The residue that stands out at this site is an arginine, the first of three in a row on a helix of the target, a DUF7344 domain-containing protein from Halobacteriales. The site also offers acidic side chains and a leucine-rich patch. The binder is a nanobody, numbered sequentially rather than by an antibody scheme. Every structure and binding outcome here is computed, not measured.

Target: MERPPASATMDLSLEDALDCLSNKRRRHTIDIVDASDEPLSLSAVAERVAARQYDVDRDAVTGKQRKAVYTGLYQAHMGKLTAVDAVAFDERAKVLEPAENTAGLAHTLRWLRTQFSGGQRERPRP

Starting nanobody: QVQLQESGGGLVQPGGSLRLSCAASGLTIGDDLVSWYRQAPGKERELVATTLSALGVIQYADSVKGRFTISRDNAKNTVSLQMNSLKPEDTAVYYCNLNYDNDDGSARYWGQGTQVTVSS

Co-folded model of the target and the binder:
Amino acid sequence: MERPPASATMDLSLEDALDCLSNKRRRHTIDIVDASDEPLSLSAVAERVAARQYDVDRDAVTGKQRKAVYTGLYQAHMGKLTAVDAVAFDERAKVLEPAENTAGLAHTLRWLRTQFSGGQRERPRP
Amino acid sequence: QVQLQESGGGLVQPGGSLRLSCAASGLTIGDDLVSWYRQAPGKERELVATTLSALGVIQYADSVKGRFTISRDNAKNTVSLQMNSLKPEDTAVYYCNLNYDNDDGSARYWGQGTQVTVSS
């Protein structure tokens, strides 16, 4: 990111941003989508979120864990993520990609994690 | 059944202190987003203090900064608001709000409110 200030000013209220960031699966999804060079299938995102949530390598994510995360992301979280442009979601293709606020929210999360020792750092992503 | 119950309101003189408590039943607050709001007669409900423990976030409205302190006690499943140096303009009904998320979905819960009256 070459220029910092413009992307740091999001068109979101504090309340809407905190609501979006209040759930760990939504936080993981934002980080994963922000870090990806390519659009990601919901299945690929679910696997990576499950790896982080259950603190295991991607190879060790079970089908049960992946399905639970997939279902929760699709049914409970995708609407919240898209409503604040945290990700873009193609319903037909089941694909996620960055949206207007993905980078700003991801930056905010990284900044918050470095500011507080009580907030444990999450595992590095592949 | 999820319920939030506020307590600790009352009548106090200007400059006094009160401690509000919000106890949750039917769920564990954990790392969820918890906020205190207040509403004075004829005014819109306003955010007073908010905490998101998972990210170490604590924020206050400018009007209460330095006087109010939000805290949580996970062992008691409560969130508190310590209110010092109270002013008549702090008179309002105070509400606890929990933005609860889990794997099944999310919900926003409100308490019934507790009256705080600061009178000279």

At the start, binder L33 (CDR1) and L52, L55 and V57 (CDR2) cover the surface around target L18, S22, L109 and L112, while framework Y37 hydrogen-bonds to target E15. CDR3 supplies the charge pairs: D101 with target R26 and K80, D103 with target R25, and R108 with target D19. Each variant changes the parent, meaning the best nanobody so far.

## Variant 1

T50→Y in CDR2, with D103→F and G105→D in CDR3: predicted to be a much worse binder. In the parent, T50 and G105 only graze the target, whereas D103 forms a salt bridge with target R25. Phenylalanine cannot keep that charge pair, a plausible cost, but the variant has no reliable pose to check.

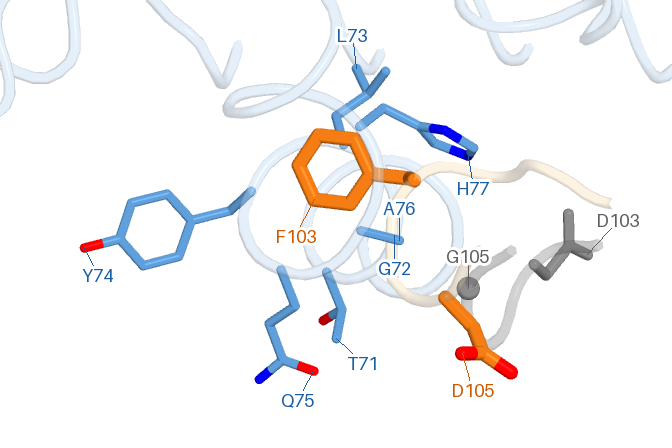
D103→F and G105→D overlaid on the parent's pose near target T71 to H77, with old side chains gray, new ones orange and target residues blue. In every panel, a dashed line is a polar contact in that particular model; only those that persist from model to model count as bonds in the text.

## Variant 2

If G56→P (CDR2) and D101→E (CDR3) are made, the nanobody is predicted to bind far worse. Proline restricts the backbone where glycine skims target F116, and glutamate lengthens the acid that pairs with target R26 and K80. Either might disturb the fit, and the new pose is uncertain.

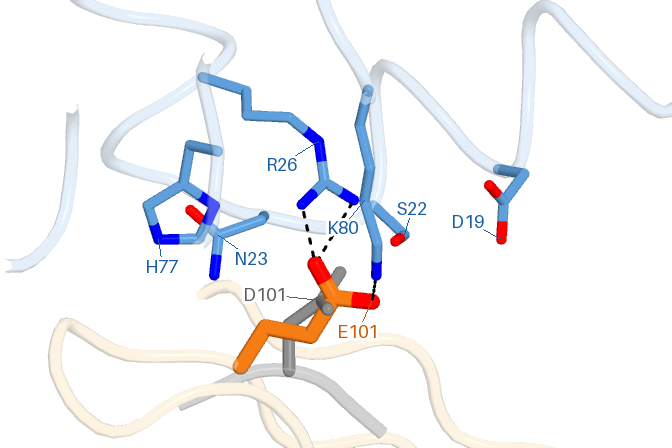
D101→E near target N23, R26 and K80.

## Variant 3

Once V57→I (CDR2) and N102→S (CDR3) are in the sequence, predicted affinity is lower. V57 rests against target L18 and L112, while N102 only brushes target N23 and H77. Isoleucine may crowd the leucines, though without a dependable pose that is a guess.

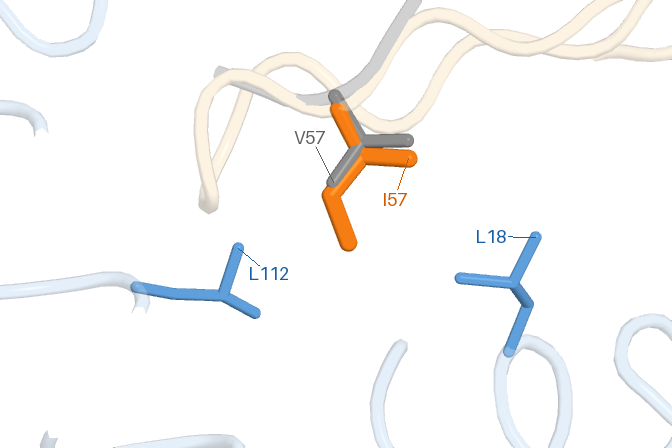
V57→I beside target L18 and L112.

## Variant 4

Computed against the parent, L55→W (CDR2) with N99→H (CDR3) is strongly negative for binding. L55 nestles against target R27, L109 and L112, and N99 hydrogen-bonds to target D19. Rings may fit poorly in either place, but no trustworthy pose emerges to separate them.

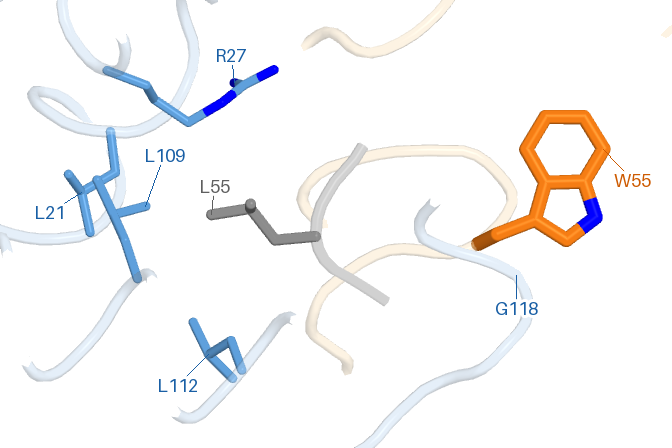
L55→W overlaid on the parent's pose, among target L21, R27, L109 and L112.

## Variant 5

G105→Y and S106→E in CDR3 are expected to leave the complex about as stable as before. Glutamate replaces serine's hydrogen bond to target K80 with salt bridges to target R26 and K80. Tyrosine finds no lasting partner where glycine grazed target A76, and the pose shifts. New salt bridges evidently don't guarantee a gain, and the starting design remains the parent.

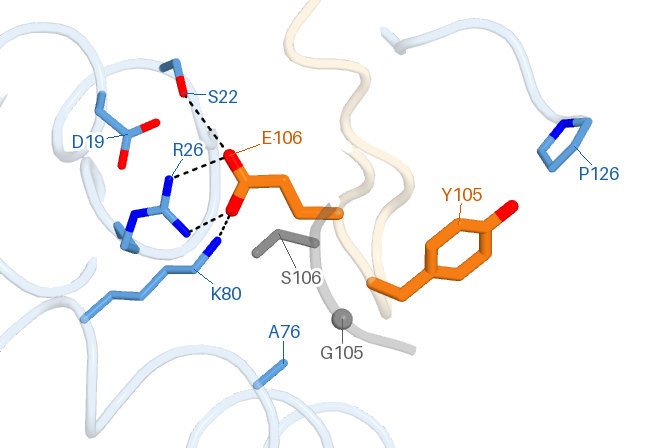
S106→E and G105→Y near target R26, A76 and K80.

## Variant 6

G56→R in CDR2, with D101→S and D104→Y in CDR3: probably a better binder, by prediction. R56 lies against target F116, which glycine hardly reached. S101 gives up the salt bridges to target R26 and K80 but hydrogen-bonds to target N23, and binder S106 loses its bond to target K80. Y104 lightly touches target A68, G72, A76 and H77, where aspartate reached only A76.

Added surface contact and a small polar partner for target N23 may outweigh the lost charge pairs. All three changes are carried forward.

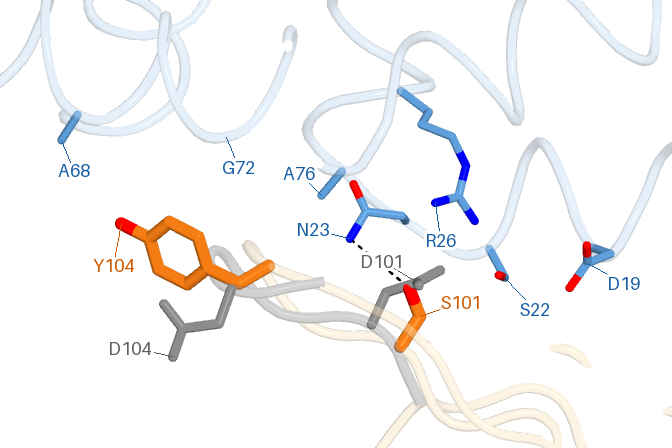
D101→S and D104→Y with target N23, R26, A68, G72 and A76.

## Variant 7

If N102→D and G105→H are made in CDR3, modelled binding improves. Position 102 keeps its backbone hydrogen bond to target N23 and adds one to target H77, while H105 merely grazes target A76, as glycine did. Binder Y104 also settles against target A68, suggesting a better-seated loop. Both changes join the parent.

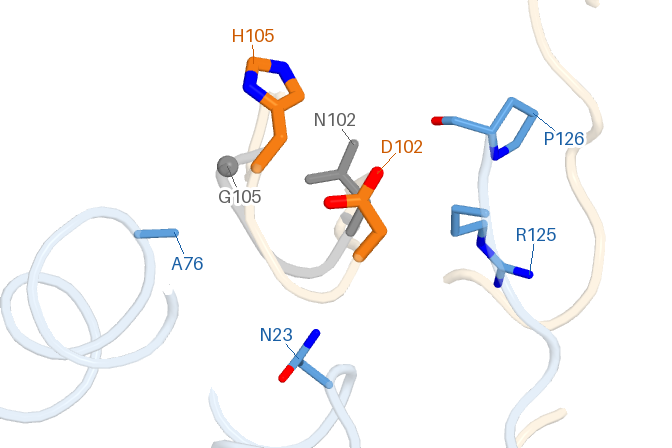
N102→D and G105→H near target N23 and A76.

## Variant 8

With L55→I and V57→N (CDR2) and D103→Y (CDR3) in place, expected affinity is much lower. In the parent, L55 and V57 cover the target's leucine patch, and D103 pairs with target R25 and hydrogen-bonds to target Q53 and, through the backbone, H77. The variant cannot be placed reliably, but making a greasy contact polar and removing that acid could both hurt.

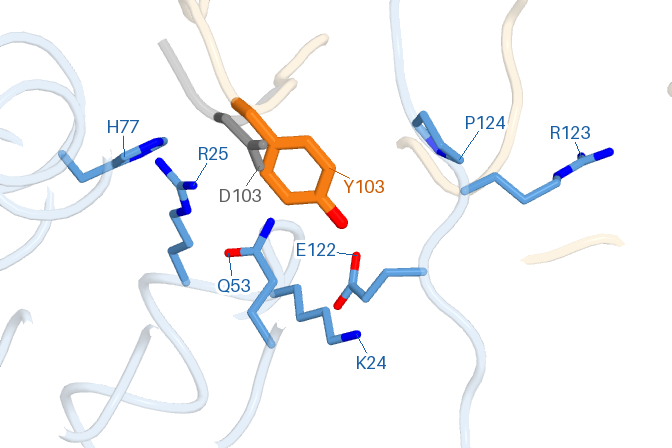
D103→Y overlaid on the parent's pose, near target R25, Q53 and H77.

## Variant 9

The computed outcome for L33→F (CDR1) with Y104→V (CDR3) is strongly negative for binding. L33 sits against target L18 and D19, and Y104 against target A68 and G72. Phenylalanine may be too bulky, or valine too short, but the pose is unresolved.

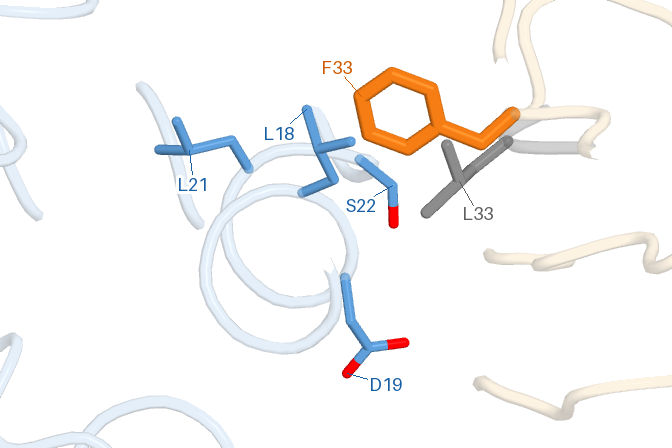
L33→F beside target L18, D19, L21 and S22.

## Variant 10

D32→E (CDR1) with Y100→L and S101→R (CDR3) is expected to weaken the complex greatly. Of the original residues, only S101 steadily engages the target, at N23. Arginine there would bring bulk and positive charge near target R26, although the other changes could affect loop shape. No credible pose settles it.

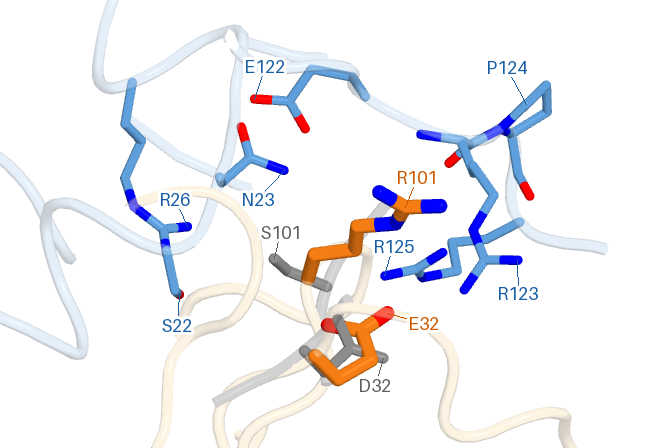
S101→R and D32→E overlaid on the parent's pose, with target S22, N23, R26 and R123.

## Variant 11

D31→G and D32→G in CDR1: predicted to be a worse binder. Neither position holds the target steadily before or after, so contacts don't explain this. Extra glycines might make the loop too flexible.

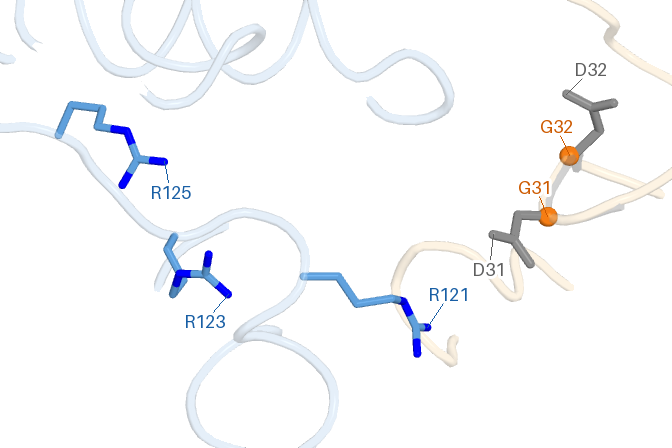
D31→G and D32→G with target R121, R123 and R125.

## Variant 12

If R56→W (CDR2), D103→W and S106→W (CDR3) are made, predicted binding is far worse. In the parent, R56 leans on target F116, D103 pairs with target R25, and S106 hydrogen-bonds to target R26 alongside K80. Tryptophans probably suit the polar spots badly, though their placement is uncertain.

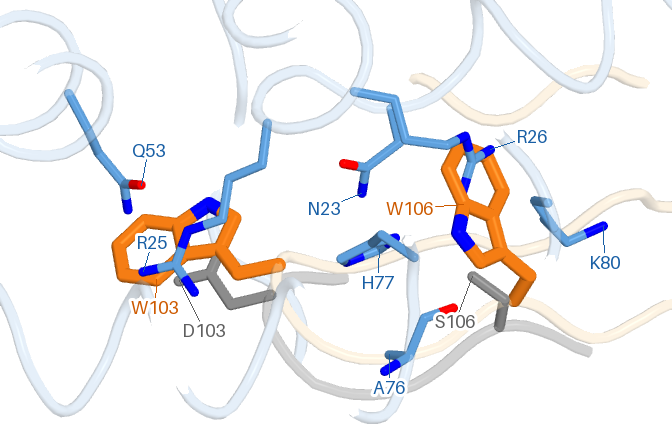
D103→W and S106→W overlaid on the parent's pose, near target R25, R26, Q53 and K80.

## Variant 13

Once I29→L and G30→S are in CDR1, computed affinity is about the same. Neither the old nor the new residues make persistent target contact, which fits that result. The parent stays as it is.

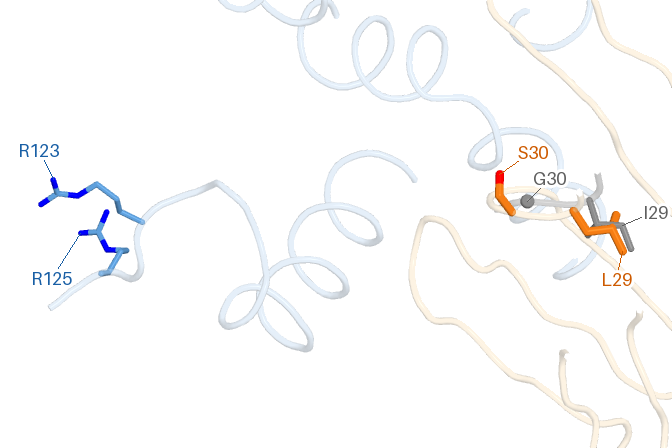
G30→S and I29→L with target R123 and R125.

## Variant 14

Computed against the parent, D32→N (CDR1) with N99→K and S106→N (CDR3) is strongly positive for binding. N106 keeps serine's hydrogen bond to target R26 and its contact with target K80, and also bonds to the backbone of target A76, plausibly thanks to the amide's longer reach. K99 lies against target D19 as asparagine did. Its charge should suit that acid, although no salt bridge is seen. Position 32 still has no steady partner.

Elsewhere, binder L55 gains contact with target L21 and S101 hydrogen-bonds to target R26, while R108 comes near the like charge of target K80. No single change can take the credit, and all three are carried forward.

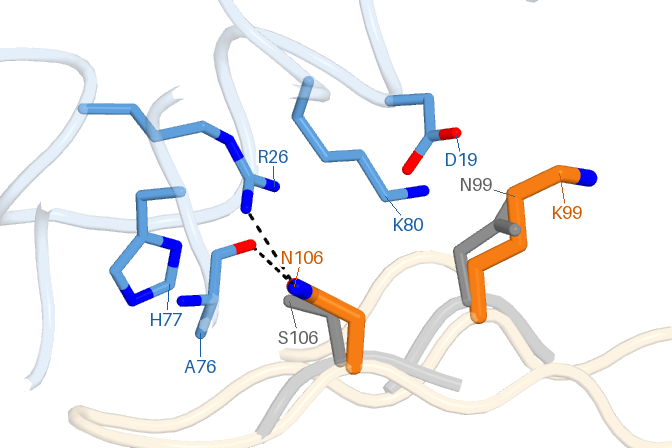
S106→N and N99→K with target D19, R26, A76 and K80.

## Variant 15

L52→M (CDR2) with Y104→Q and R108→I (CDR3) is expected to weaken the complex. Methionine keeps target S22 and reaches target L21, but binder L55 loses that same leucine. Q104 only skims the helix where tyrosine pressed on target G72, and I108 gives up the salt bridge to target D19. Together, the losses seem to outweigh the gain.

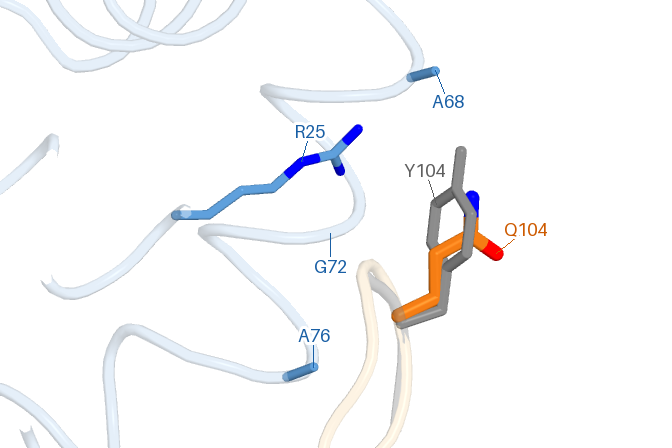
Y104→Q near target R25, A68, G72 and A76.

## Variant 16

S101→D and Y104→D, restoring two starting CDR3 residues: a much worse binder in the prediction. D101 regains its salt bridge with target R26, but loses serine's hydrogen bond to target N23 and sits near the like charge of target D19. D104 leaves target G72 and only grazes A76.

Binder L47, L55 and D102 also lose their holds on target E15, L21 and N23, respectively. This supports S101 and Y104 as a pair without showing which matters more.

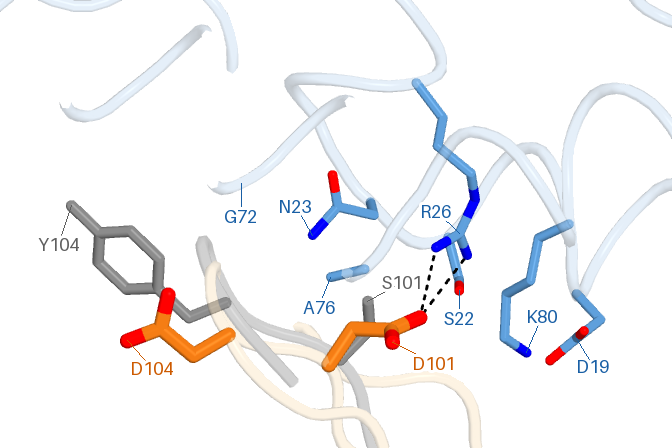
S101→D and Y104→D with target D19, N23, R26, G72 and A76.

## Variant 17

If Y104→R and R108→Q are made in CDR3, the nanobody is predicted to bind about equally well. R104 trades tyrosine's packing against target G72 for light contact along that helix. Q108 loses the salt bridge to target D19 but also the repulsion from target K80, so those effects may cancel. Neither change is kept.

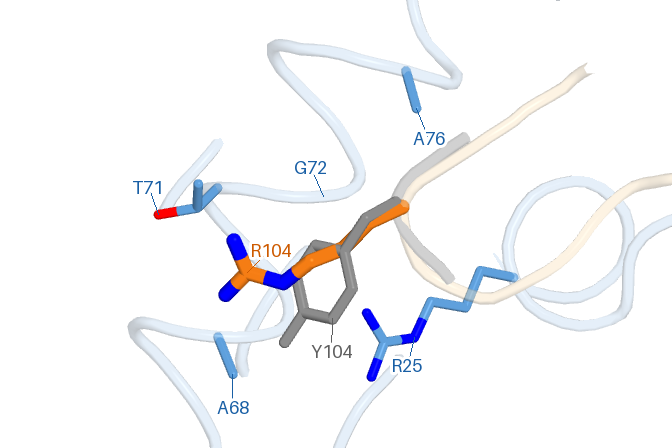
Y104→R near target A68, T71, G72 and A76.

## What this target wants

The best design is variant 14, predicted to bind far better than the start. It carries D32→N, G56→R, N99→K, D101→S, N102→D, D104→Y, G105→H and S106→N.

Final nanobody: QVQLQESGGGLVQPGGSLRLSCAASGLTIGDNLVSWYRQAPGKERELVATTLSALRVIQYADSVKGRFTISRDNAKNTVSLQMNSLKPEDTAVYYCNLKYSDDYHNARYWGQGTQVTVSS

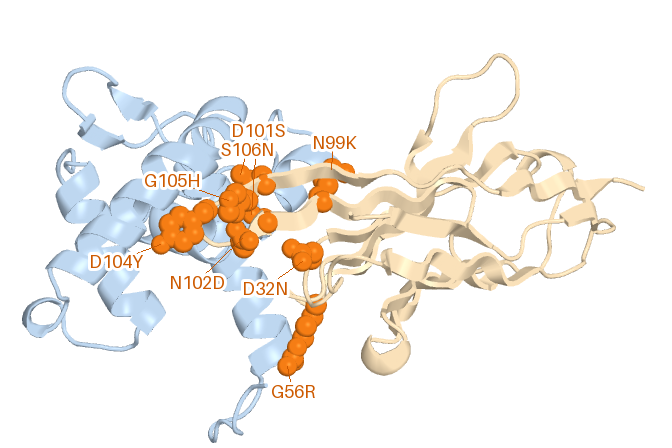
The whole final complex, with the target pale blue, the binder pale orange and side chains that differ from the start as orange spheres.

The predictions favor medium-sized aliphatic side chains at binder 33, 52, 55 and 57, on and around the target's leucine patch. Beside them, Y37 and L47 meet target E15, and the long side chain of R56 covers target F116.

In CDR3, they favor an aspartate at 103 for target R25, compact neutral hydrogen bonders at 101 and 106 for target N23, R26 and the A76 backbone, and lysine at 99 beside target D19. D102 adds backbone hydrogen bonds. Y104 and R108 make contacts but look negotiable, since arginine and glutamine together do about as well.

The predictions argue against aromatics at 103, charged residues at 101, larger rings on the leucine patch and glycines at both 31 and 32. Every variant combines changes, so treat each single-position preference as an inference.